A tryptophan on one strand of the target, a DUF3892 domain-containing protein from Mucilaginibacter, meets aromatic side chains from two loops of a nanobody. Nearby, the nanobody's CDR2 and adjoining framework pair with the target through backbone hydrogen bonds. All structures and binding effects here are computed by a model, not measured.

Target: MAVRIICIKKDEDSSDNPYLAIDYFEWINERINVTGVTERTLIHDWIKNGNGEAYVTDDKGNKTYLIPAICPQGNKYVKTVDDESKVDLLLLLPDCNLKV

Starting nanobody: AVQLQASGGGFVQPGGSLRLSCAASGFTFSTYTMGWFRQAPGKEREFVSAIPKDARSIYYADSVKGRFTISRDNSKNTVYLQMNSLRAEDTATYYCAARRRDTFDPGGPYDYWGQGTQVTVSS

Computed backbone of the complex, before any changes:
């Protein structure tokens, strides 16, 4: 079962690491028309340990899947690129409205 | 014996609001995922919203996203559904349900079901 990430909610008080600045993801499962709002670390754990699949799309509809990652301090996050110096479509997603 | 007692339904005009409650007993509420489902006459039961035990993930049917808010109070063994901006298509019997496991497929099988409460949205 795969979900598409729609938006990210960033913590304005946090980290120099833009991936760790994400508090929550909003996603949709288009197969069953369900949306969810899920903490960053739970998305990480769902992908890594739960056989979960999450992706972003470009403007042509191409899917890029999220991969789990852990920073040197042990903080969990997700990304779409192996090389974090590259532009990551995940970080370009719009800010969420969190009143869901 | 497990009981899920849904209440708070009624008649409301389009654009109105209602708050549903579901009081639970007979199981350890704080360890269960709680969900809301609805069924209109002649239609299959459909998923509305779910909240896991720790609320780290919250789920909504796309059709109610932004209008409905699920919450829970473990001290009262109660799950709530705040329904705002109600539409005629929200008319249904609303059921609460409980299951032990948390998954990213919140519309899957539930262990326990309530009797439901009627919501009618009409001009």
């Amino acid at each position: 079962m795969a979900v598409r990430i729609i938006c990210i909610k960033k913590d304005e008080d946090s980290s120099d690491n833009p991936y760790l600045a994400i508090d929550y993801f909003e996603w949709i499962n288009e197969r069953i028309n369900v949306t969810g709002v899920t903490e960053r670390t739970l998305i990480h754990d769902w992908i890594k340990n739960g056989n979960g699949e999450a992706y972003v799309t470009d403007d042509k509809g191409n899917k890029t899947y999220l991969i789990p990652a852990i920073c040197p301090q042990g903080n969990k996050y997700v990304k779409t690129v192996d090389d974090e110096s590259k532009v990551d479509l995940l970080l370009l997603l719009p800010d969420c409205n969190l009143k869901v | 014996a497990v009981q899920l007692q849904a209440s708070g339904g009624g008649f409301v005009q389009p654009g109105g609001s209602l708050r549903l409650s579901c009081a639970a007993s007979g199981f350890t509420f704080s360890t269960y995922t709680m969900g809301w489902f609805r069924q209109a006459p002649g239609k299959e039961r459909e998923f509305v919203s779910a909240i896991p035990k720790d609320a780290r993930s919250i789920y909504y049917a796309d059709s109610v996203k932004g209008r409905f808010t699920i919450s829970r109070d473990n001290s009262k063994n109660t799950v709530y559904l705040q329904m705002n901006s109600l539409r005629a298509e929200d008319t249904a019997t609303y059921y609460c349900a409980a299951r032990r496991r948390d998954t990213f497929d919140p519309g899957g099988p539930y262990d326990y079901w309530g009797q439901g409460t009627q919501v009618t949205v009409s001009s």

Numbering is sequential along each chain and follows no antibody scheme. Every edit is in the nanobody, and each candidate is made from and compared with the reference, the best design so far.

Problem: In CDR3, Asp105 rests against target Met1 and Pro106 against target Val34. What do Asp105Val and Pro106Val do together?

Solution: Computed binding goes down, and the nanobody cannot be placed reliably. Losing proline's rigidity may unsettle the loop, though either edit could be responsible.

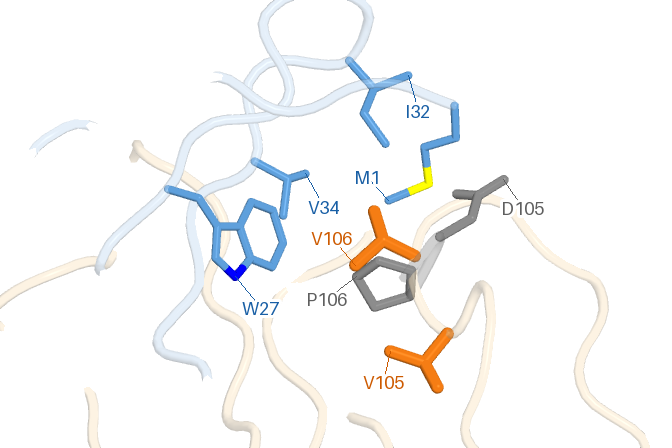
Pro106Val and Asp105Val, with old side chains in gray, new ones in orange, and target Met1, Trp27, Ile32 and Val34 in blue. In every panel, a dashed line is a polar contact in that particular model; some don't hold up in repeat predictions, and the text doesn't count them.

Problem: Ser57 in CDR2 hydrogen-bonds to target Thr38, while Phe104 in CDR3 nestles among target Trp27, Thr38, Ile43 and Trp46. How does a candidate with Ser57Asp, Phe104Val and Pro106Asp fare?

Solution: It is predicted to bind worse, and its position is uncertain. Removing a ring and adding charges beside largely nonpolar surface may both contribute.

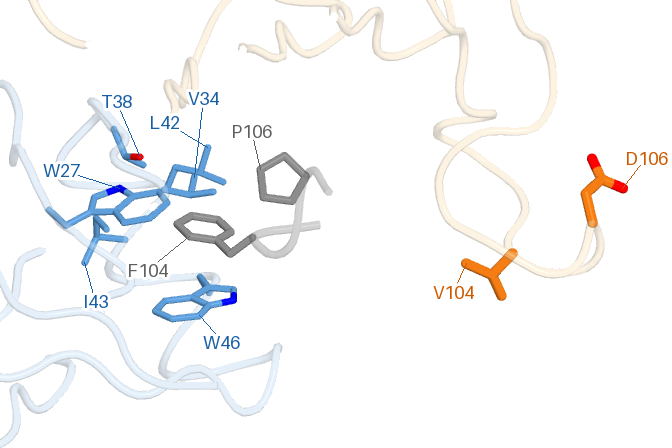
Phe104Val and Pro106Asp laid onto the reference's pose, near target Trp27, Val34, Ile43 and Trp46.

Problem: Tyr59 in CDR2 leans on target Trp27, and Asp105 on target Met1. What follows from Tyr59Thr with Asp105Val?

Solution: The modelled interface deteriorates, leaving no dependable arrangement. Threonine is probably too short to replace the aromatic contact, but its effect is not isolated.

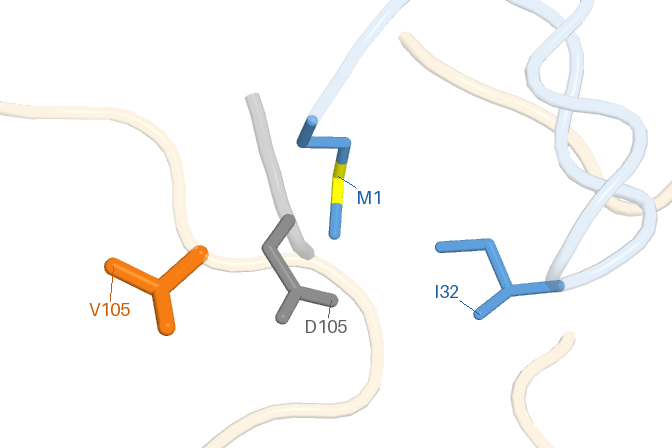
Asp105Val laid onto the reference's pose, beside target Met1 and Ile32.

Problem: Ile58 in CDR2 shares a backbone hydrogen bond with target Val37. What does Ile58Trp do?

Solution: Computed binding goes up sharply, and this candidate becomes the reference. Trp58 keeps the backbone bond and lays its ring against target Tyr24 and Val37, which probably helps by burying more nonpolar surface. Binder Phe104 also reaches target Val3, and binder Asp62 gains a hydrogen bond to target Thr35 as binder Tyr60 loses one.

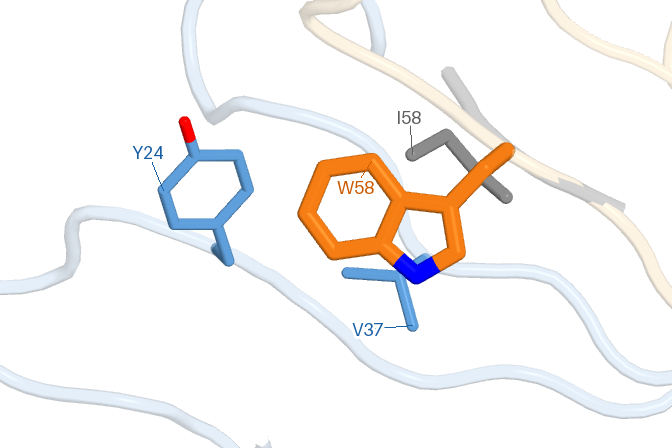
Ile58Trp beside target Tyr24 and Val37.

Problem: Ser57 sits against target Thr38. What is the effect of Ser57Tyr?

Solution: The edit is predicted to impair binding severely, and no trustworthy complex emerges. A bulky ring probably lacks room so close to the paired backbones.

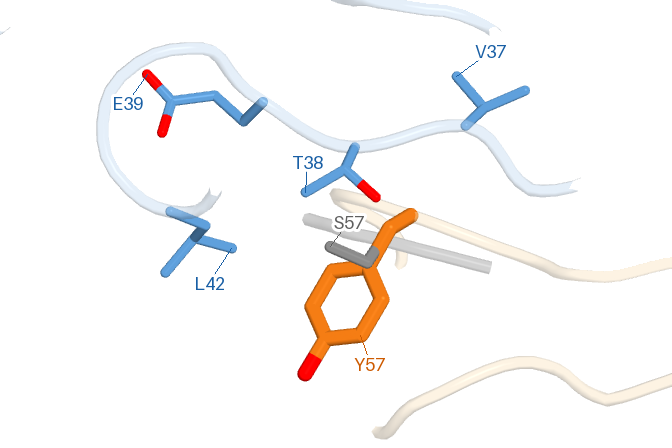
Ser57Tyr among target Val37, Thr38, Glu39 and Leu42.

Problem: Thr103 in CDR3 only grazes target Trp46. What happens with Thr103Met?

Solution: Computed binding is essentially unchanged, so the reference stays. Methionine finds no lasting partner, suggesting that this side chain contributes little to the interface.

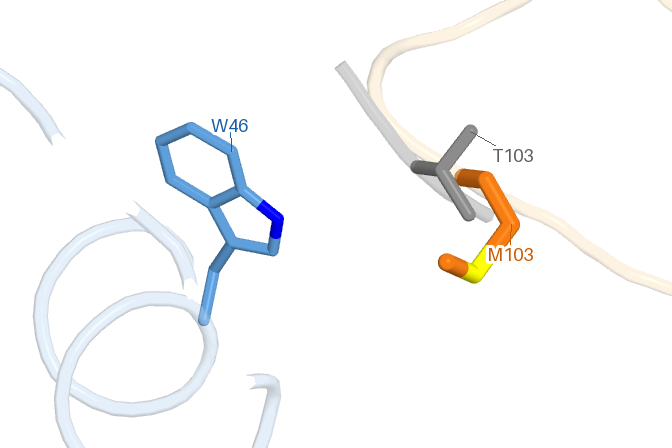
Thr103Met near target Trp46.

Problem: Phe104 touches target Val3, Trp27, Ile43 and Trp46, and Asp105 touches target Met1. What comes of Phe104Pro with Asp105Leu?

Solution: The pair is predicted to impair binding. Pro104 retains only target Trp46, while Leu105 reaches target Met1, Trp27 and Trp46. The leucine's contacts apparently cannot make up for the missing ring.

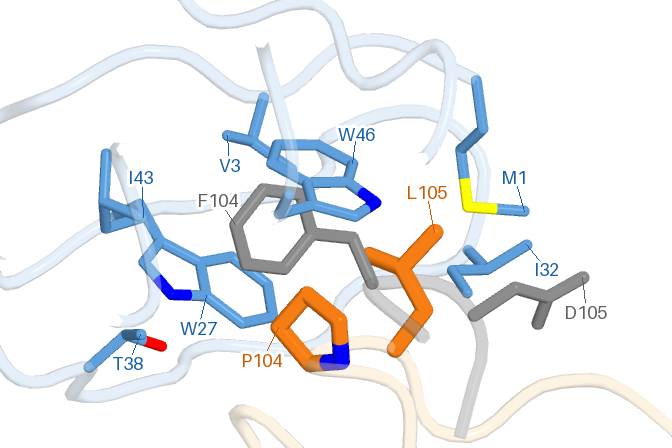
Phe104Pro and Asp105Leu with target Met1, Val3, Trp27, Ile43 and Trp46.

Problem: Arg56 in CDR2 forms a salt bridge and backbone bond with target Glu39, hydrogen-bonds to target Thr41 and touches target Leu42. Ser57 and Asp105 meet target Thr38 and Met1, respectively. What do Arg56Lys, Ser57Asp and Asp105Asn do?

Solution: Computed binding drops steeply, with no reliable placement. Lysine keeps the charge but may miss arginine's hydrogen bonds, and aspartate may be repelled by target Glu39. The effects cannot be separated.

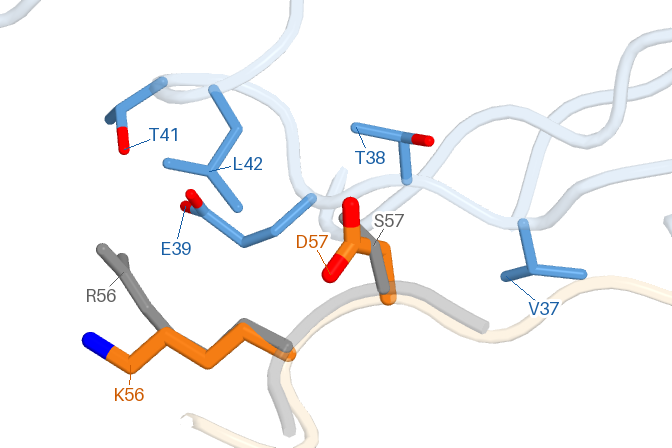
Arg56Lys and Ser57Asp near target Thr38, Glu39, Thr41 and Leu42.

Problem: Asp105 contacts target Met1, while Gly107, also in CDR3, has no regular partner. How do Asp105Tyr and Gly107Ile fare?

Solution: The modelled interface improves greatly, and both edits join Trp58 in the reference. Tyr105 keeps target Met1, and both new side chains meet target Ile32. Covering this hydrophobic loop residue is the likely benefit, with the credit belonging to the pair.

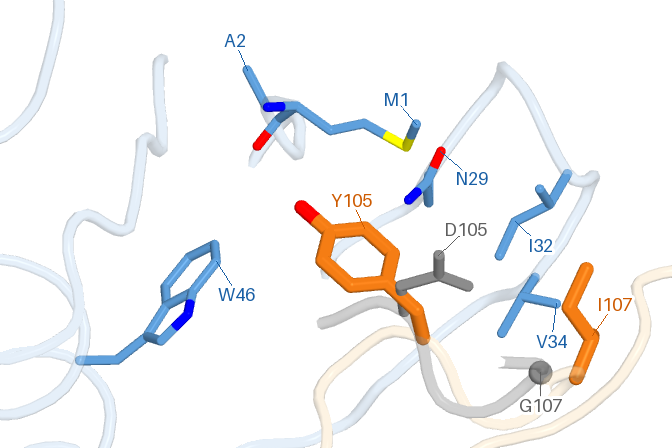
Asp105Tyr and Gly107Ile around target Met1, Asn29, Ile32 and Val34.

Problem: Phe104 now lies against target Trp27, Thr38, Ile43 and Trp46. What does Phe104Ile change?

Solution: This candidate is predicted to bind much worse. Isoleucine keeps both tryptophans but loses target Thr38 and Ile43. The patch seems to need the reach and flat shape of a ring as well as its hydrophobicity.

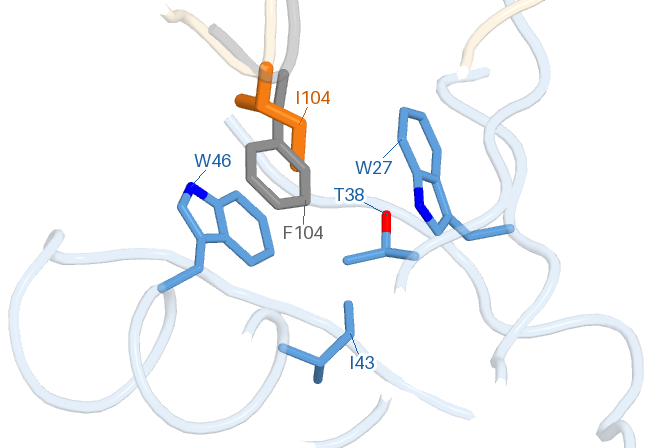
Phe104Ile among target Trp27, Thr38, Ile43 and Trp46.

Problem: Ser57 hydrogen-bonds to target Val37 and Thr38, Trp58 touches target Tyr24, Val37 and Val100, and Ile107 touches target Ile32. What results from Ser57Asn, Trp58Leu and Ile107Leu?

Solution: The modelled interface deteriorates badly. The complex is too uncertain for contacts to explain the loss or single out an edit.

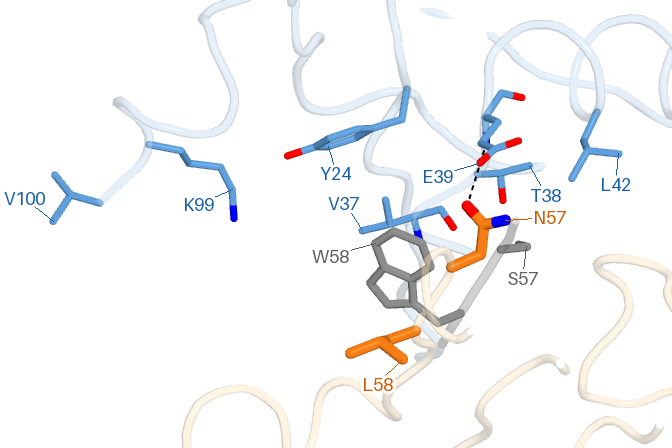
Trp58Leu and Ser57Asn near target Tyr24, Val37, Thr38 and Val100.

Problem: Pro52 in CDR2 has no persistent contact, Trp58 meets target Tyr24, Val37 and Val100, and Tyr105 meets target Met1 and Ile32. What results from Pro52Asn, Trp58Leu and Tyr105Asn?

Solution: Together they are predicted to improve binding, and all three enter the reference alongside Ile107. Asn52 brushes target Leu42, Leu58 keeps just the backbone bond to target Val37, and Asn105 retains target Ile32. These sparser contacts do not explain the gain, although replacing proline might let CDR2 settle more comfortably.

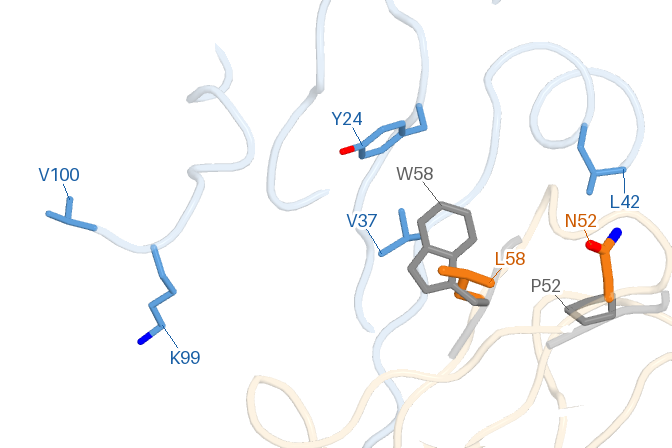
Trp58Leu and Pro52Asn near target Tyr24, Val37, Leu42 and Val100.

Problem: Ser57 now hydrogen-bonds to target Thr38 and fits against both it and target Trp46. What does Ser57Thr do?

Solution: Computed binding goes far down. Threonine preserves the hydrogen bond but loses target Trp46. Its extra methyl group, branching next to the backbone, may fit poorly here.

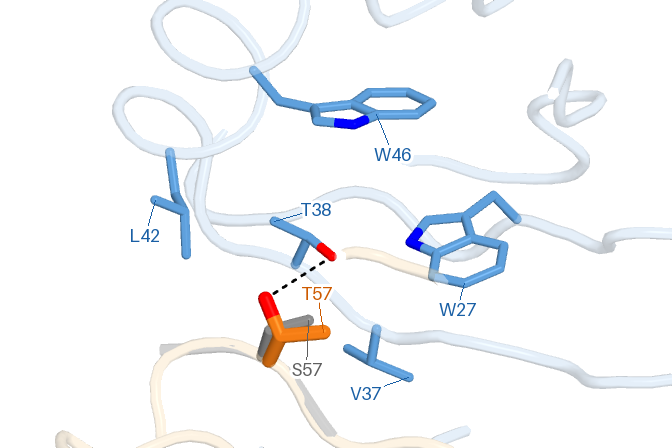
Ser57Thr with target Trp27, Thr38, Leu42 and Trp46.

Problem: With Ser57 bonded to target Thr38 and Ile107 resting on target Ile32, how do Ser57Gly and Ile107Arg fare?

Solution: The candidate is predicted to bind worse. Glycine loses the hydrogen bond and merely skims the target, while arginine still reaches target Ile32. The missing hydroxyl or the charge beside a nonpolar residue could be responsible.

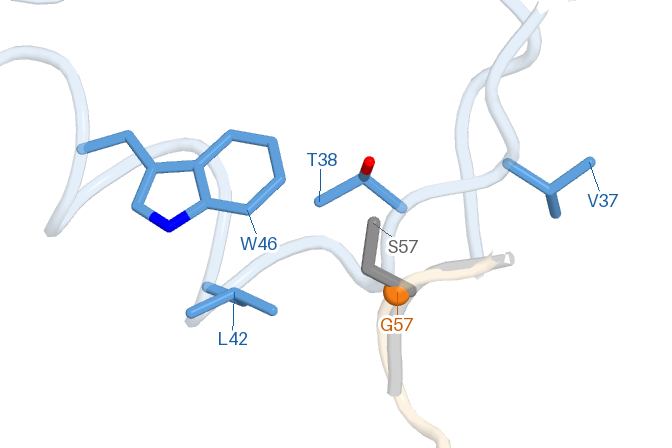
Ser57Gly near target Val37, Thr38, Leu42 and Trp46.

Problem: Ser57 meets target Thr38 and Trp46, Thr103 skims that tryptophan, and Ile107 meets target Ile32. What follows from Ser57Asn, Thr103Ser and Ile107Leu?

Solution: Computed binding holds about level, and the reference stays. Asn57 keeps the bond to target Thr38 and touches target Leu42, Ser103 has no stable partner, and Leu107 still covers target Ile32. Asn57, Leu58 and Leu107 also occur together in an earlier, much poorer candidate, so their effect appears to depend on the surrounding sequence.

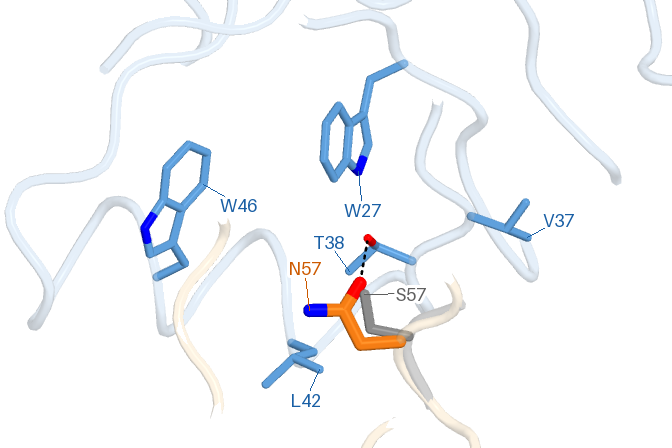
Ser57Asn with target Trp27, Thr38, Leu42 and Trp46.

Problem: Starting again from Ser57 bonded to target Thr38 and Thr103 at the edge of target Trp46, what do Ser57Glu and Thr103Ser do?

Solution: The modelled interface deteriorates markedly. Glutamate touches target Thr38 and Leu42 without the hydrogen bond, and Ser103 finds no regular contact. Since Thr103Ser is tolerated in the previous candidate, an unpaired charge at position 57 is the likelier cause.

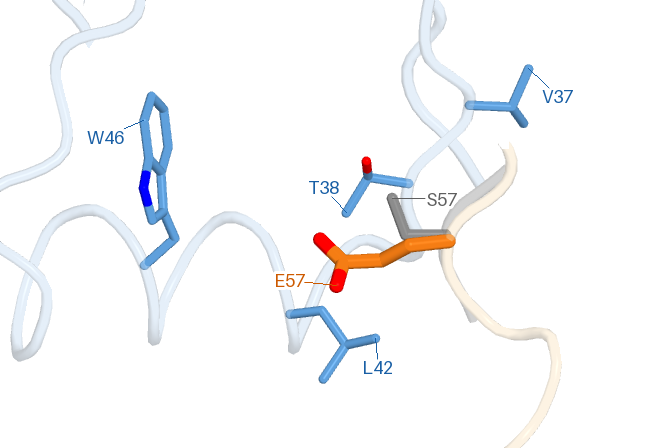
Ser57Glu beside target Val37, Thr38, Leu42 and Trp46.

Problem: What happens when Ser57Gln alone replaces the serine lying against target Thr38 and Trp46?

Solution: Computed binding goes down. Glutamine touches target Thr38, Leu42 and Trp46 but loses the hydrogen bond, probably because its polar end extends too far.

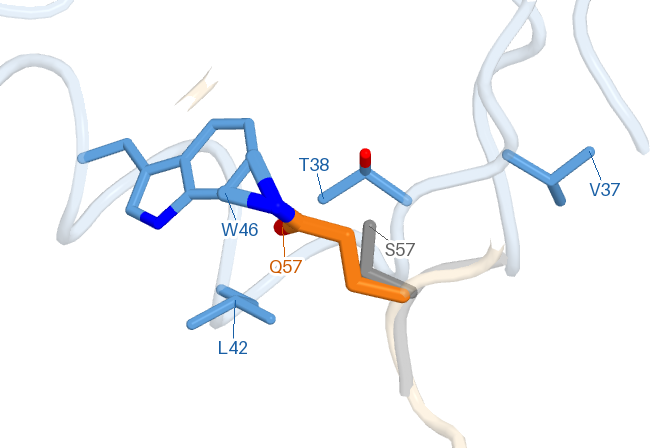
Ser57Gln beside target Val37, Thr38, Leu42 and Trp46.

Problem: Tyr59 contacts target Trp27 and Trp46. Asp102 in CDR3 lies against the latter and hydrogen-bonds to it through the binder's backbone, while Thr103 grazes it. What do Tyr59Lys, Asp102Asn and Thr103Val do?

Solution: They are predicted to impair binding heavily, and the nanobody's placement becomes uncertain. Lost aromatic packing is plausible, as in the candidate carrying Tyr59Thr, but neither isolates position 59.

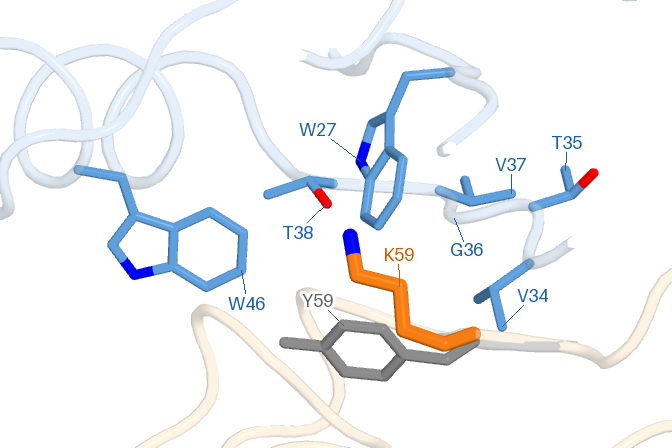
Tyr59Lys laid onto the reference's pose, near target Trp27, Val34, Thr38 and Trp46.

The best design overall is the reference established by Pro52Asn, Trp58Leu and Tyr105Asn. It differs from the start by Pro52Asn, Ile58Leu, Asp105Asn and Gly107Ile, and is predicted to bind far better.

Final nanobody: AVQLQASGGGFVQPGGSLRLSCAASGFTFSTYTMGWFRQAPGKEREFVSAINKDARSLYYADSVKGRFTISRDNSKNTVYLQMNSLRAEDTATYYCAARRRDTFNPIGPYDYWGQGTQVTVSS

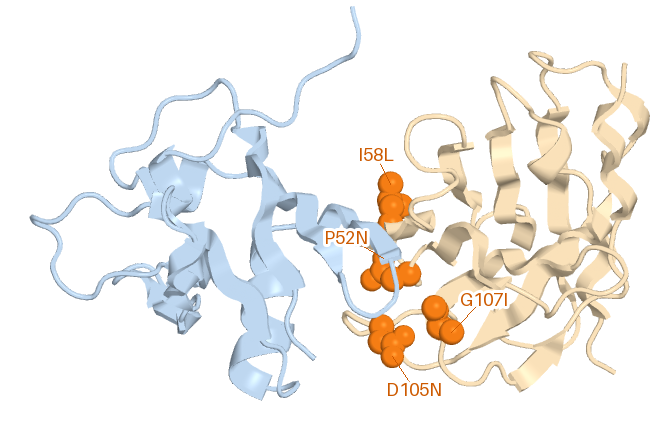
The whole final complex, with the target in pale blue, the binder in pale orange and side chains that differ from the start as orange spheres.

The predictions favor a binder whose backbone at positions 56, 58, 60 and 62 pairs with target Glu39, Val37, Thr35 and Asn33, respectively. Salt bridges from binder Arg56 to target Glu39 and from binder Lys65 to target Glu26 accompany that pairing. At position 58, tryptophan is predicted to bind far better than isoleucine, although leucine serves in the best combination, with asparagines at 52 and 105.

They also favor aromatic rings against target Trp27 and Trp46, clearly binder Phe104 and probably binder Tyr59. A hydrophobic side chain such as isoleucine at 107 suits target Ile32, while binder Phe47 and Pro106 cover target Val34. Position 57 does best with a compact side chain that hydrogen-bonds to target Thr38: serine, or asparagine in a suitable background. Position 103 appears more forgiving. The predictions argue against bulky, long, acidic or beta-branched residues at 57, and against giving up the rings that face the target's tryptophans.